The binder covers a mostly helical surface of a bacterial nucleotidyltransferase, where exposed hydrophobic side chains lie among polar and charged ones, next to a short loop. It is a minibinder of 71 residues that meets this surface with two helices. All structures and binding effects described here are computed; none was measured.

Target sequence: MRLFRQRKGMGLVMSQDIRWQQRLSNYEKALLQLTDAVDLSQQRELSNLEKQGLIQAFEFTHELAWNTLKNFLEYKGQSELYGSRDTTRKAFELGLVEDGDSWMQMIQNRNRSSHTYNQKVMQEIIEAIITDYCKQFISLAAKLNTMKNG

Starting binder: MEELIEGVIMHLESARFAALRLRGLIEKAENGSGDEDDEAWMEFYARRIATDLREIVELLEEILRKIREGQ

A model of the two together, with the target as the first chain:
């Protein structure tokens, strides 16, 4: 684990840490709502309305995840992060996300729910959330939390 | 045709969920219980509704075009 240099001015360093850490906190709150919805889906059949809710919780959580990643990477000196794809590629290169293919599939599935949305697409996205994406989000939150302490 | 109608229904159900959530967040804010996280959710639900409505219009226009071509 890399430590912050203790000899630096804490005010400047704390200001930068607070910004991405606030995004991480918001991401974790969204993730909690997503995990609650996933837990419900494993207890009983979801209504059609609840299935839309699960997908939207995923969409919001993903948006917060990649924006948190972008802010963290900018804090670490990365530049030219324009959108979710660039941010995801860099995060994978640096080991912040372990399954780059799954994270790219998330981006594709958000496009599908926006432009080619049907019952089959909905069910495929729900299955991917339950079996893969939720644990990917949890893994990212855990990784970023280890970096709060240096 | 059936796929296009299914798409309309799917986007309507998505927008309905987002609208219900947005209404609840507005009521929470009016009661003085809102926070910064609620504002982010409200902005998300508003964007989701707008996206769904745009897609619905495009799908309905395609359906109408197919009906007119079948005459």
């Amino acid at each position: 684990m890399r430590l912050f240099r203790q000899r630096k001015g804490m005010g400047l360093v704390m200001s930068q840490d607070i910004r991405w850490q606030q995004r991480l906190s918001n991401y974790e709150k969204a993730l909690l709502q997503l995990t609650d919805a996933v837990d419900l889906s494993q207890q009983r059949e979801l209504s059609n309305l609840e299935k839309q809710g699960l997908i939207q919780a995923f969409e919001f959580t993903h948006e917060l995840a990649w924006n948190t990643l972008k802010n963290f990477l900018e804090y670490k000196g990365q530049s030219e992060l324009y959108g979710s794809r660039d941010t995801t590629r860099k995060a994978f290169e640096l080991g912040l996300v372990e399954d780059g293919d799954s994270w790219m599939q998330m981006i594709q599935n958000r496009n599908r729910s926006s432009h080619t949305y049907n019952q089959k697409v909905m069910q495929e996205i729900i299955e991917a959330i339950i079996t893969d994406y939720c644990k990917q989000f949890i893994s990212l939150a855990a990784k970023l939390n280890t970096m709060k302490n240096g | 045709m059936e796929e296009l109608i299914e798409g309309v229904i799917m986007h309507l159900e998505s927008a309905r969920f987002a609208a219900l959530r947005l209404r609840g967040l507005i009521e929470k804010a009016e009661n003085g219980s809102g926070d910064e996280d609620d504002e982010a959710w409200m902005e998300f639900y508003a964007r989701r509704i707008a996206t769904d409505l745009r897609e619905i219009v495009e799908l309905l226009e395609e359906i109408l075009r197919k009906i007119r071509e079948g005459q």

At the start, the binder's first helix runs from target Tyr117, Asn118 and Gln119 to Leu49, Gln52 and Gln56. Its second helix crosses target Lys29, Phe60, Glu59 and His115. Each candidate is built on, and compared with, the best design so far, called the reference. All edits are in the binder.

Relative to the reference, is the Ala18Asp candidate predicted to be a tighter or a looser binder?

Result: Much looser. Ala18, on the first helix, only grazes target Gln56. With aspartate there, no reliable placement of the binder emerges, so the new contacts are unknown. One inference is that a larger, charged side chain has neither the room nor a partner to make up for the water it would shed.

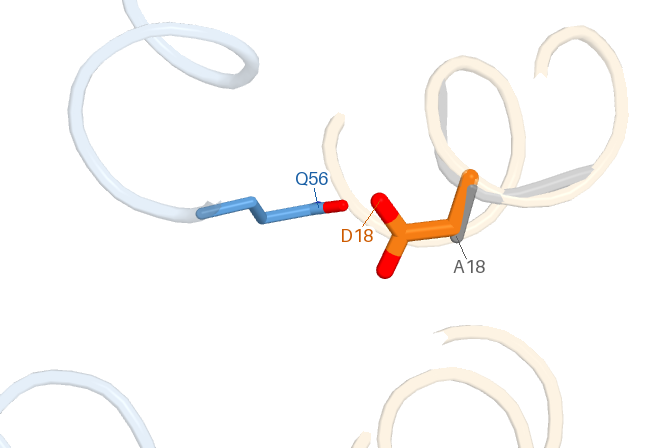
Ala18Asp near target Gln56, laid onto the earlier design's pose, with the old side chain gray, the new one orange and target residues blue. Each close-up shows one of several predicted models, with close polar atoms joined by dashes; only those that persist from model to model count as bonds in the text.

Does the Ser14Thr candidate gain or lose predicted affinity?

Result: It loses a great deal. Ser14, on the first helix, hydrogen bonds to target Gln56 through both side chain and backbone. Threonine keeps the backbone bond, but its side chain bonds to target Gln52 instead. Binder His11, Glu13 and Glu55 lose contact with target Tyr117, Gln52 and Ser114, respectively. The added methyl branch may crowd a close-fitting spot and shift its neighbors.

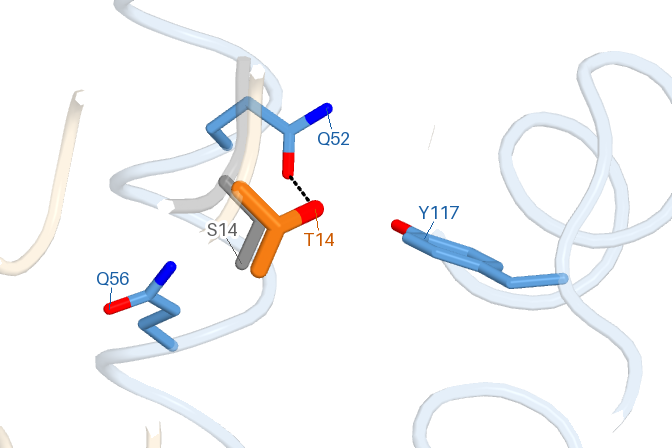
Ser14Thr with target Gln52, Gln56 and Tyr117.

In the model, do Glu13Gln, Arg21Gln, Trp41Val and Phe44Arg together tighten or loosen the complex?

Result: They loosen it greatly. In the reference, Glu13 rests against target Gln52 and Arg21 brushes Gln33. On the second helix, Trp41 and Phe44 both lean on target Phe60. The candidate has no dependable bound arrangement. Removing both aromatic side chains from this hydrophobic patch is a plausible cause, though the edits cannot be separated.

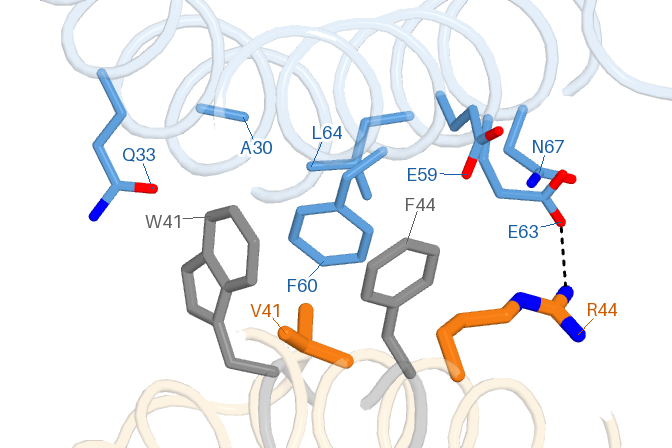
Phe44Arg and Trp41Val with target residues including Gln33, Glu59 and Phe60.

I need a binder at least as good as the reference. Is the candidate with Ile5Val, Ser14Ala, Phe17Tyr and Tyr45Phe predicted to clear that bar?

Result: Yes, and it surpasses it. Ala14 gives up serine's side-chain hydrogen bond to target Gln56 but keeps the backbone one. Tyr17 covers target Leu49, Gln52, Gly53 and Gln56, as phenylalanine did. Position 5 stays off the target, position 45 still skims Gln56, and binder Arg48 now also lies against target Glu59. Alanine favors helices, which may help, but the contacts single out no edit. All four carry forward into the new reference.

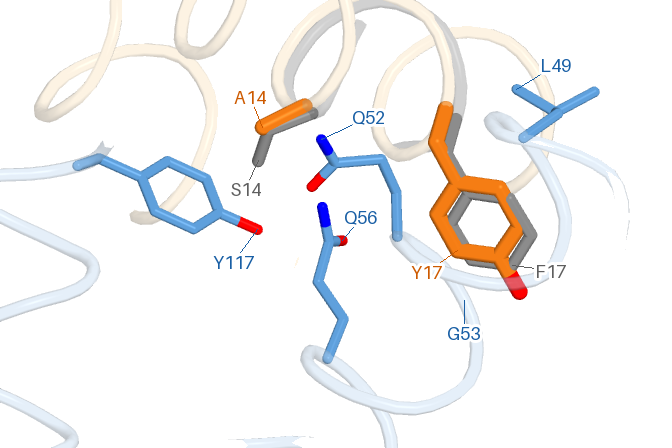
Phe17Tyr and Ser14Ala with target Leu49, Gln52, Gly53, Gln56 and Tyr117.

What does Arg48Ala do to predicted affinity?

Result: It reduces it sharply. Arg48 reaches from the second helix along target Gln56 and Glu59, forming a salt bridge with the latter. Alanine retains only a faint touch on Gln56, and binder His11 loses contact with target Ser114. The site appears to need arginine's length, its positive charge, or both.

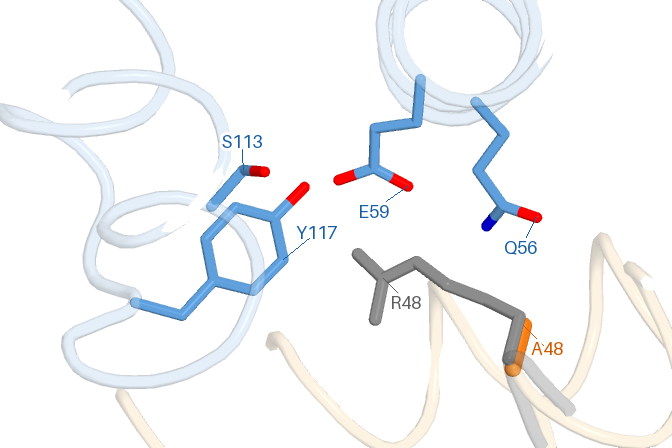
Arg48Ala with target Gln56, Glu59, Ser113 and Tyr117.

How would modelled binding shift if the binder took on Phe44Leu?

Result: It would likely weaken considerably. The Phe44 ring spans target Gln56, Glu59 and Phe60, whereas leucine reaches only Phe60. Binder Arg48 also stops lying against target Glu59. Both side chains are hydrophobic, so the loss suggests that a broad, flat ring is what fills this space.

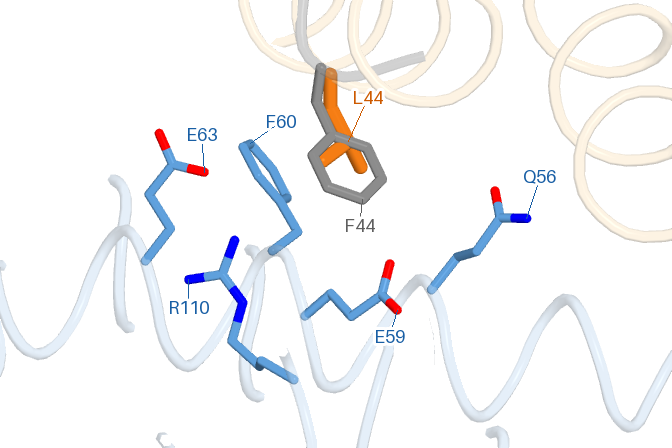
Phe44Leu with target residues including Gln56, Glu59 and Phe60.

Is the candidate with Glu6Lys, His11Met, Ala14Gly and Arg16Gln predicted to bind more tightly or more loosely than the reference?

Result: More loosely. Lys6 drops glutamate's contacts with target Asn118 and Gln119, and Met11 keeps target Tyr117 but loses Ser114. Gly14 retains the backbone bond to target Gln56, while position 16 stays marginal. Elsewhere, contacts are reshuffled: binder Trp41 gains target Ala30, for example, while binder Glu13 loses Gln52. Glycine's flexibility or the missing histidine could be responsible, but neither is tested alone.

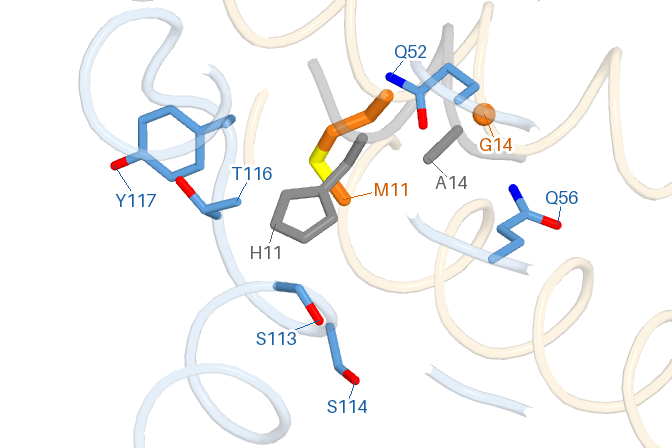
His11Met and Ala14Gly with target residues including Gln56, Ser114 and Tyr117.

With Glu6Lys, Ala14Val, Arg21Lys and Phe45Leu, does the binder gain or lose computed affinity?

Result: It loses heavily. Arg21 and Phe45 had only glancing contacts, Glu6 met target Asn118 and Gln119, and Ala14 sat against target Gln56. The model cannot place this candidate with any certainty. Valine branches close to the backbone, like threonine, so crowding at position 14 is a reasonable but unproven explanation.

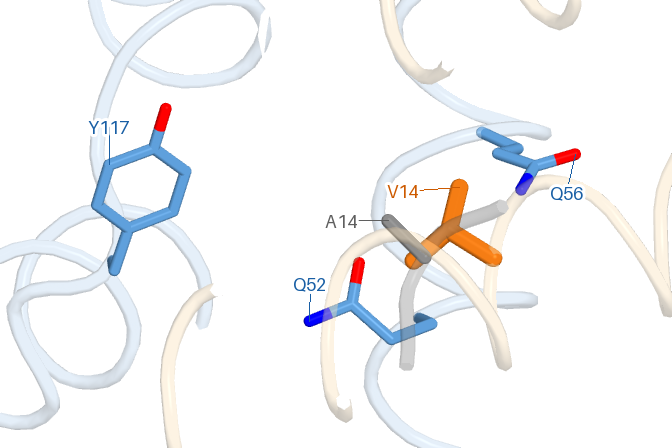
Ala14Val with target Gln52, Gln56 and Tyr117.

In the model, does Glu55Gln tighten or loosen the complex?

Result: Neither; the modelled complex is about as tight as before. Glu55, on the second helix, lies against target Ser114 and His115 and hydrogen bonds to the histidine. Glutamine keeps that bond and the Ser114 contact, though it nestles less against His115. Hydrogen bonding seems to matter more here than negative charge. The reference keeps Glu55.

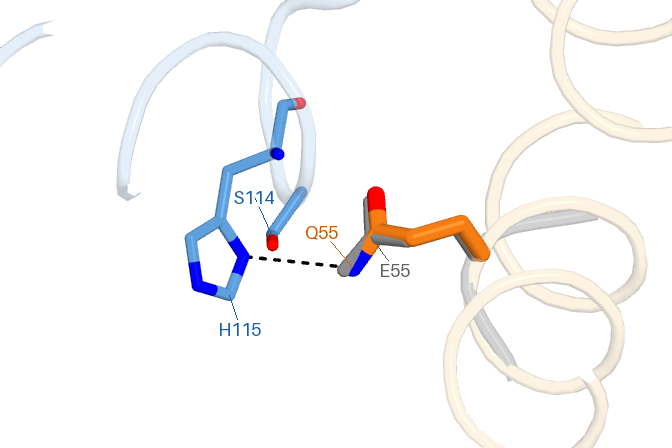
Glu55Gln with target Ser114 and His115.

Is the candidate with Glu6Asn, Arg16His, Leu20Gln and Arg21Met expected to be at least as good as the reference?

Result: No, it falls short. On the first helix, Asn6 loses glutamate's hold on target Asn118 and Gln119, and Gln20 only skims the target Leu49 that leucine rested on. His16 stays at the fringe, and Met21 loses arginine's light touch on target Gln33. Small losses along the edge may add up, but these contacts do not show which edit matters.

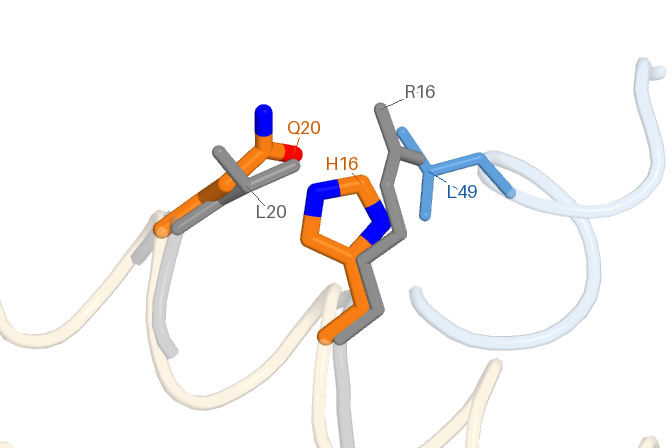
Leu20Gln and Arg16His with target Leu49.

What does Asp37Phe do to predicted affinity?

Result: It raises it. Asp37, on the second helix, forms a salt bridge with target Lys29. Phenylalanine gives that up and spreads across target Asn26, Lys29, Ala30, Gln33 and Phe60. Binder Trp41 now hydrogen bonds to target Gln33 instead of pressing against it, and binder Arg48 loses contact with Gln56. Extending the aromatic cover around Phe60 probably outweighs an ion pair that must compete with water. Phe37 carries forward into the new reference.

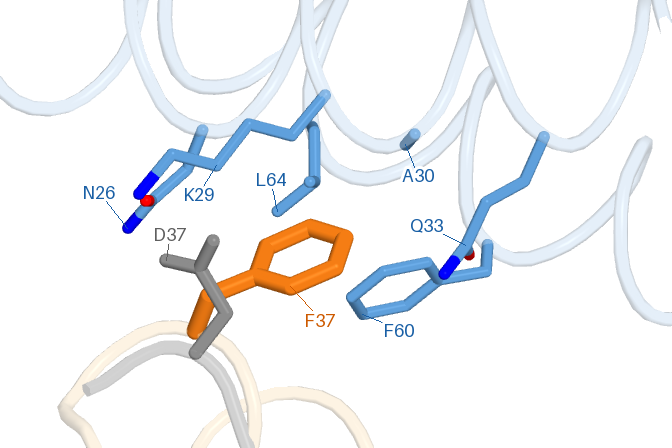
Asp37Phe with target Asn26, Lys29, Ala30, Gln33, Phe60 and Leu64.

How would modelled binding shift with Glu6Lys alone?

Result: It would probably stay about the same. Glu6 touches target Asn118 and hydrogen bonds to the backbone of Gln119, while lysine makes no lasting contact. Those interactions therefore seem dispensable, at least in this reference, which suggests that the earlier candidates containing Lys6 suffered from their other edits. Glu6 stays.

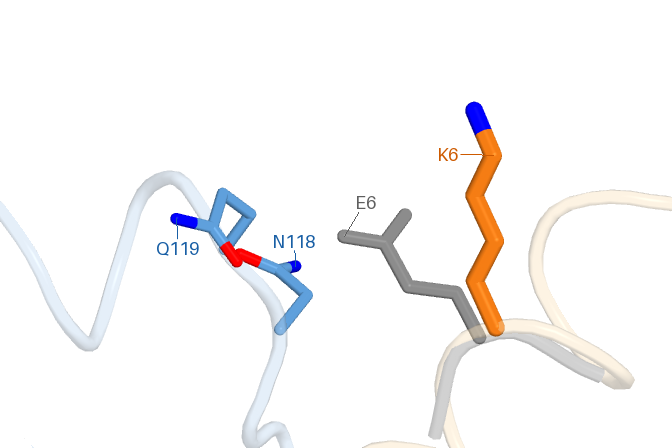
Glu6Lys with target Asn118 and Gln119.

Is the Phe44Tyr candidate predicted to be a tighter or a looser binder?

Result: Neither; predicted affinity roughly matches the reference. Tyrosine preserves the ring's contacts with target Gln56, Glu59 and Phe60 and adds a hydrogen bond to Glu59. Binder Arg48 also regains target Gln56. The new bond may only repay the cost of pulling the hydroxyl from water. Taken with the leucine candidate, this points to the ring as the useful feature. Phe44 stays.

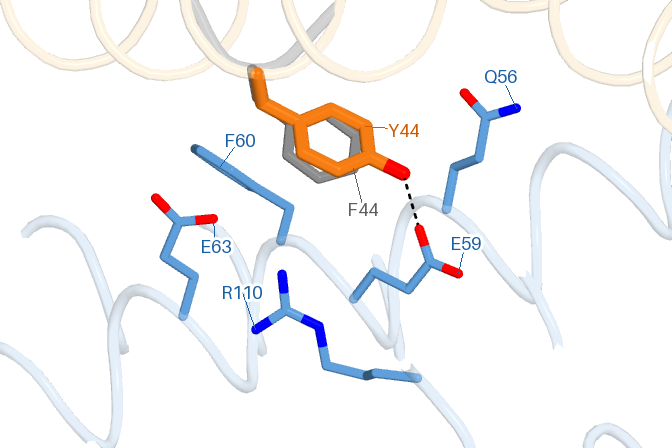
Phe44Tyr with target residues including Gln56, Glu59 and Phe60.

Does Leu20Gln by itself gain or lose predicted affinity?

Result: Neither; it is roughly conserved. In this reference, Leu20 only brushes target Leu49, and glutamine does the same, while binder Arg48 picks up target Gln56. So little seems to be buried at this edge that a polar side chain serves about as well. The reference keeps Leu20.

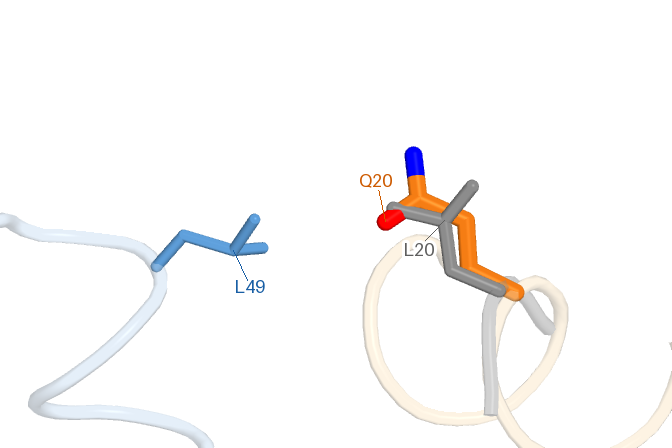
Leu20Gln with target Leu49.

In the model, do Met10Arg, Glu13Leu, Trp41Ile and Phe44Gln tighten or loosen the complex?

Result: They loosen it severely. Arg10 keeps target Tyr117 and Met122 but loses methionine's contacts with Asn118 and Gln119. Leu13 only skims the target Gln52 that glutamate rested on. Ile41 and Gln44 reach just target Phe60, giving up the Gln33 hydrogen bond and the Gln56 and Glu59 contacts. Gains elsewhere, including a salt bridge from binder Asp35 to target Lys29, evidently do not compensate. Losing the ring at 44 fits the earlier pattern, although any of the edits may contribute.

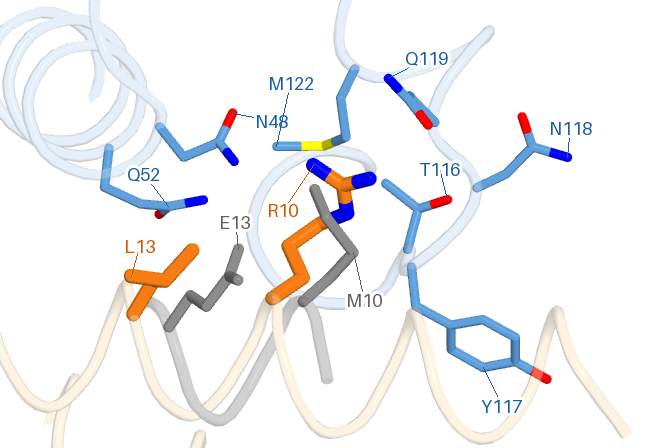
Met10Arg and Glu13Leu with target residues including Gln52, Tyr117 and Met122.

Is the candidate with Tyr17Arg, Glu36Tyr, Arg47Ile and Arg48Ile predicted to be at least as good as the reference?

Result: No, it falls far short. The edits remove the ring over target Leu49 and Gly53, alter a marginal contact with Asn26, and eliminate the salt bridges from binder Arg47 to target Glu63 and from Arg48 to Glu59. No trustworthy complex emerges. Isoleucine cannot pair with those acidic residues, a likely cost given Arg48Ala, but the blame cannot be apportioned.

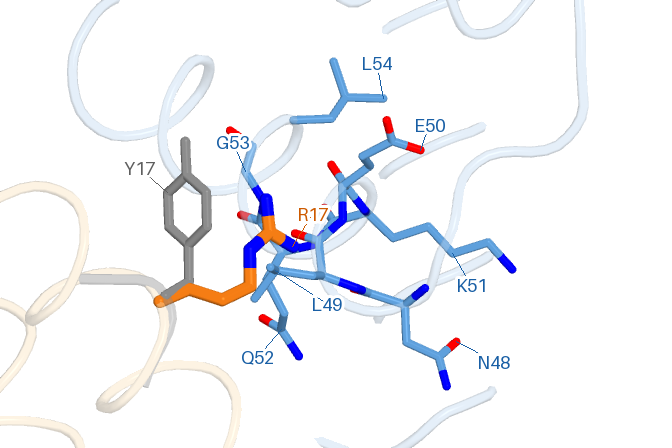
Tyr17Arg, laid onto the earlier design's pose, with target residues including Leu49, Gln52 and Gly53.

The best design overall carries Ile5Val, Ser14Ala, Phe17Tyr, Asp37Phe and Tyr45Phe. It is predicted to bind far better than the starting binder, and its interface is modelled with confidence.

Final binder: MEELVEGVIMHLEAARYAALRLRGLIEKAENGSGDEFDEAWMEFFARRIATDLREIVELLEEILRKIREGQ

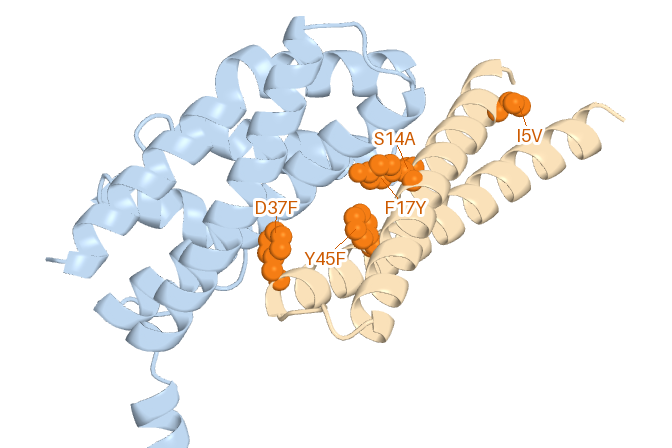
The whole final complex, with the target pale blue, the binder pale orange and side chains that differ from the start as orange spheres.

The predictions favor aromatic cover around target Phe60: phenylalanine at binder position 37 and phenylalanine or tyrosine at 44, with Trp41 alongside. They also favor arginine at 48, paired with target Glu59, and a small, unbranched residue at 14 beside target Gln56, alanine in the best design.

Binder Met10 and His11 against target Tyr117, the ring at 17 over Leu49 and Gly53, and Arg47 opposite Glu63 complete the interface. These, like Trp41, were changed only in groups, so their individual worth is uncertain. There is more freedom at the edges, where the model tolerates lysine at 6, glutamine at 20 and glutamine at 55, each taken singly.

The predictions argue against branching at binder position 14, aspartate at 18, a nonaromatic side chain at 44, and shortening Arg48 so that target Glu59 loses its partner.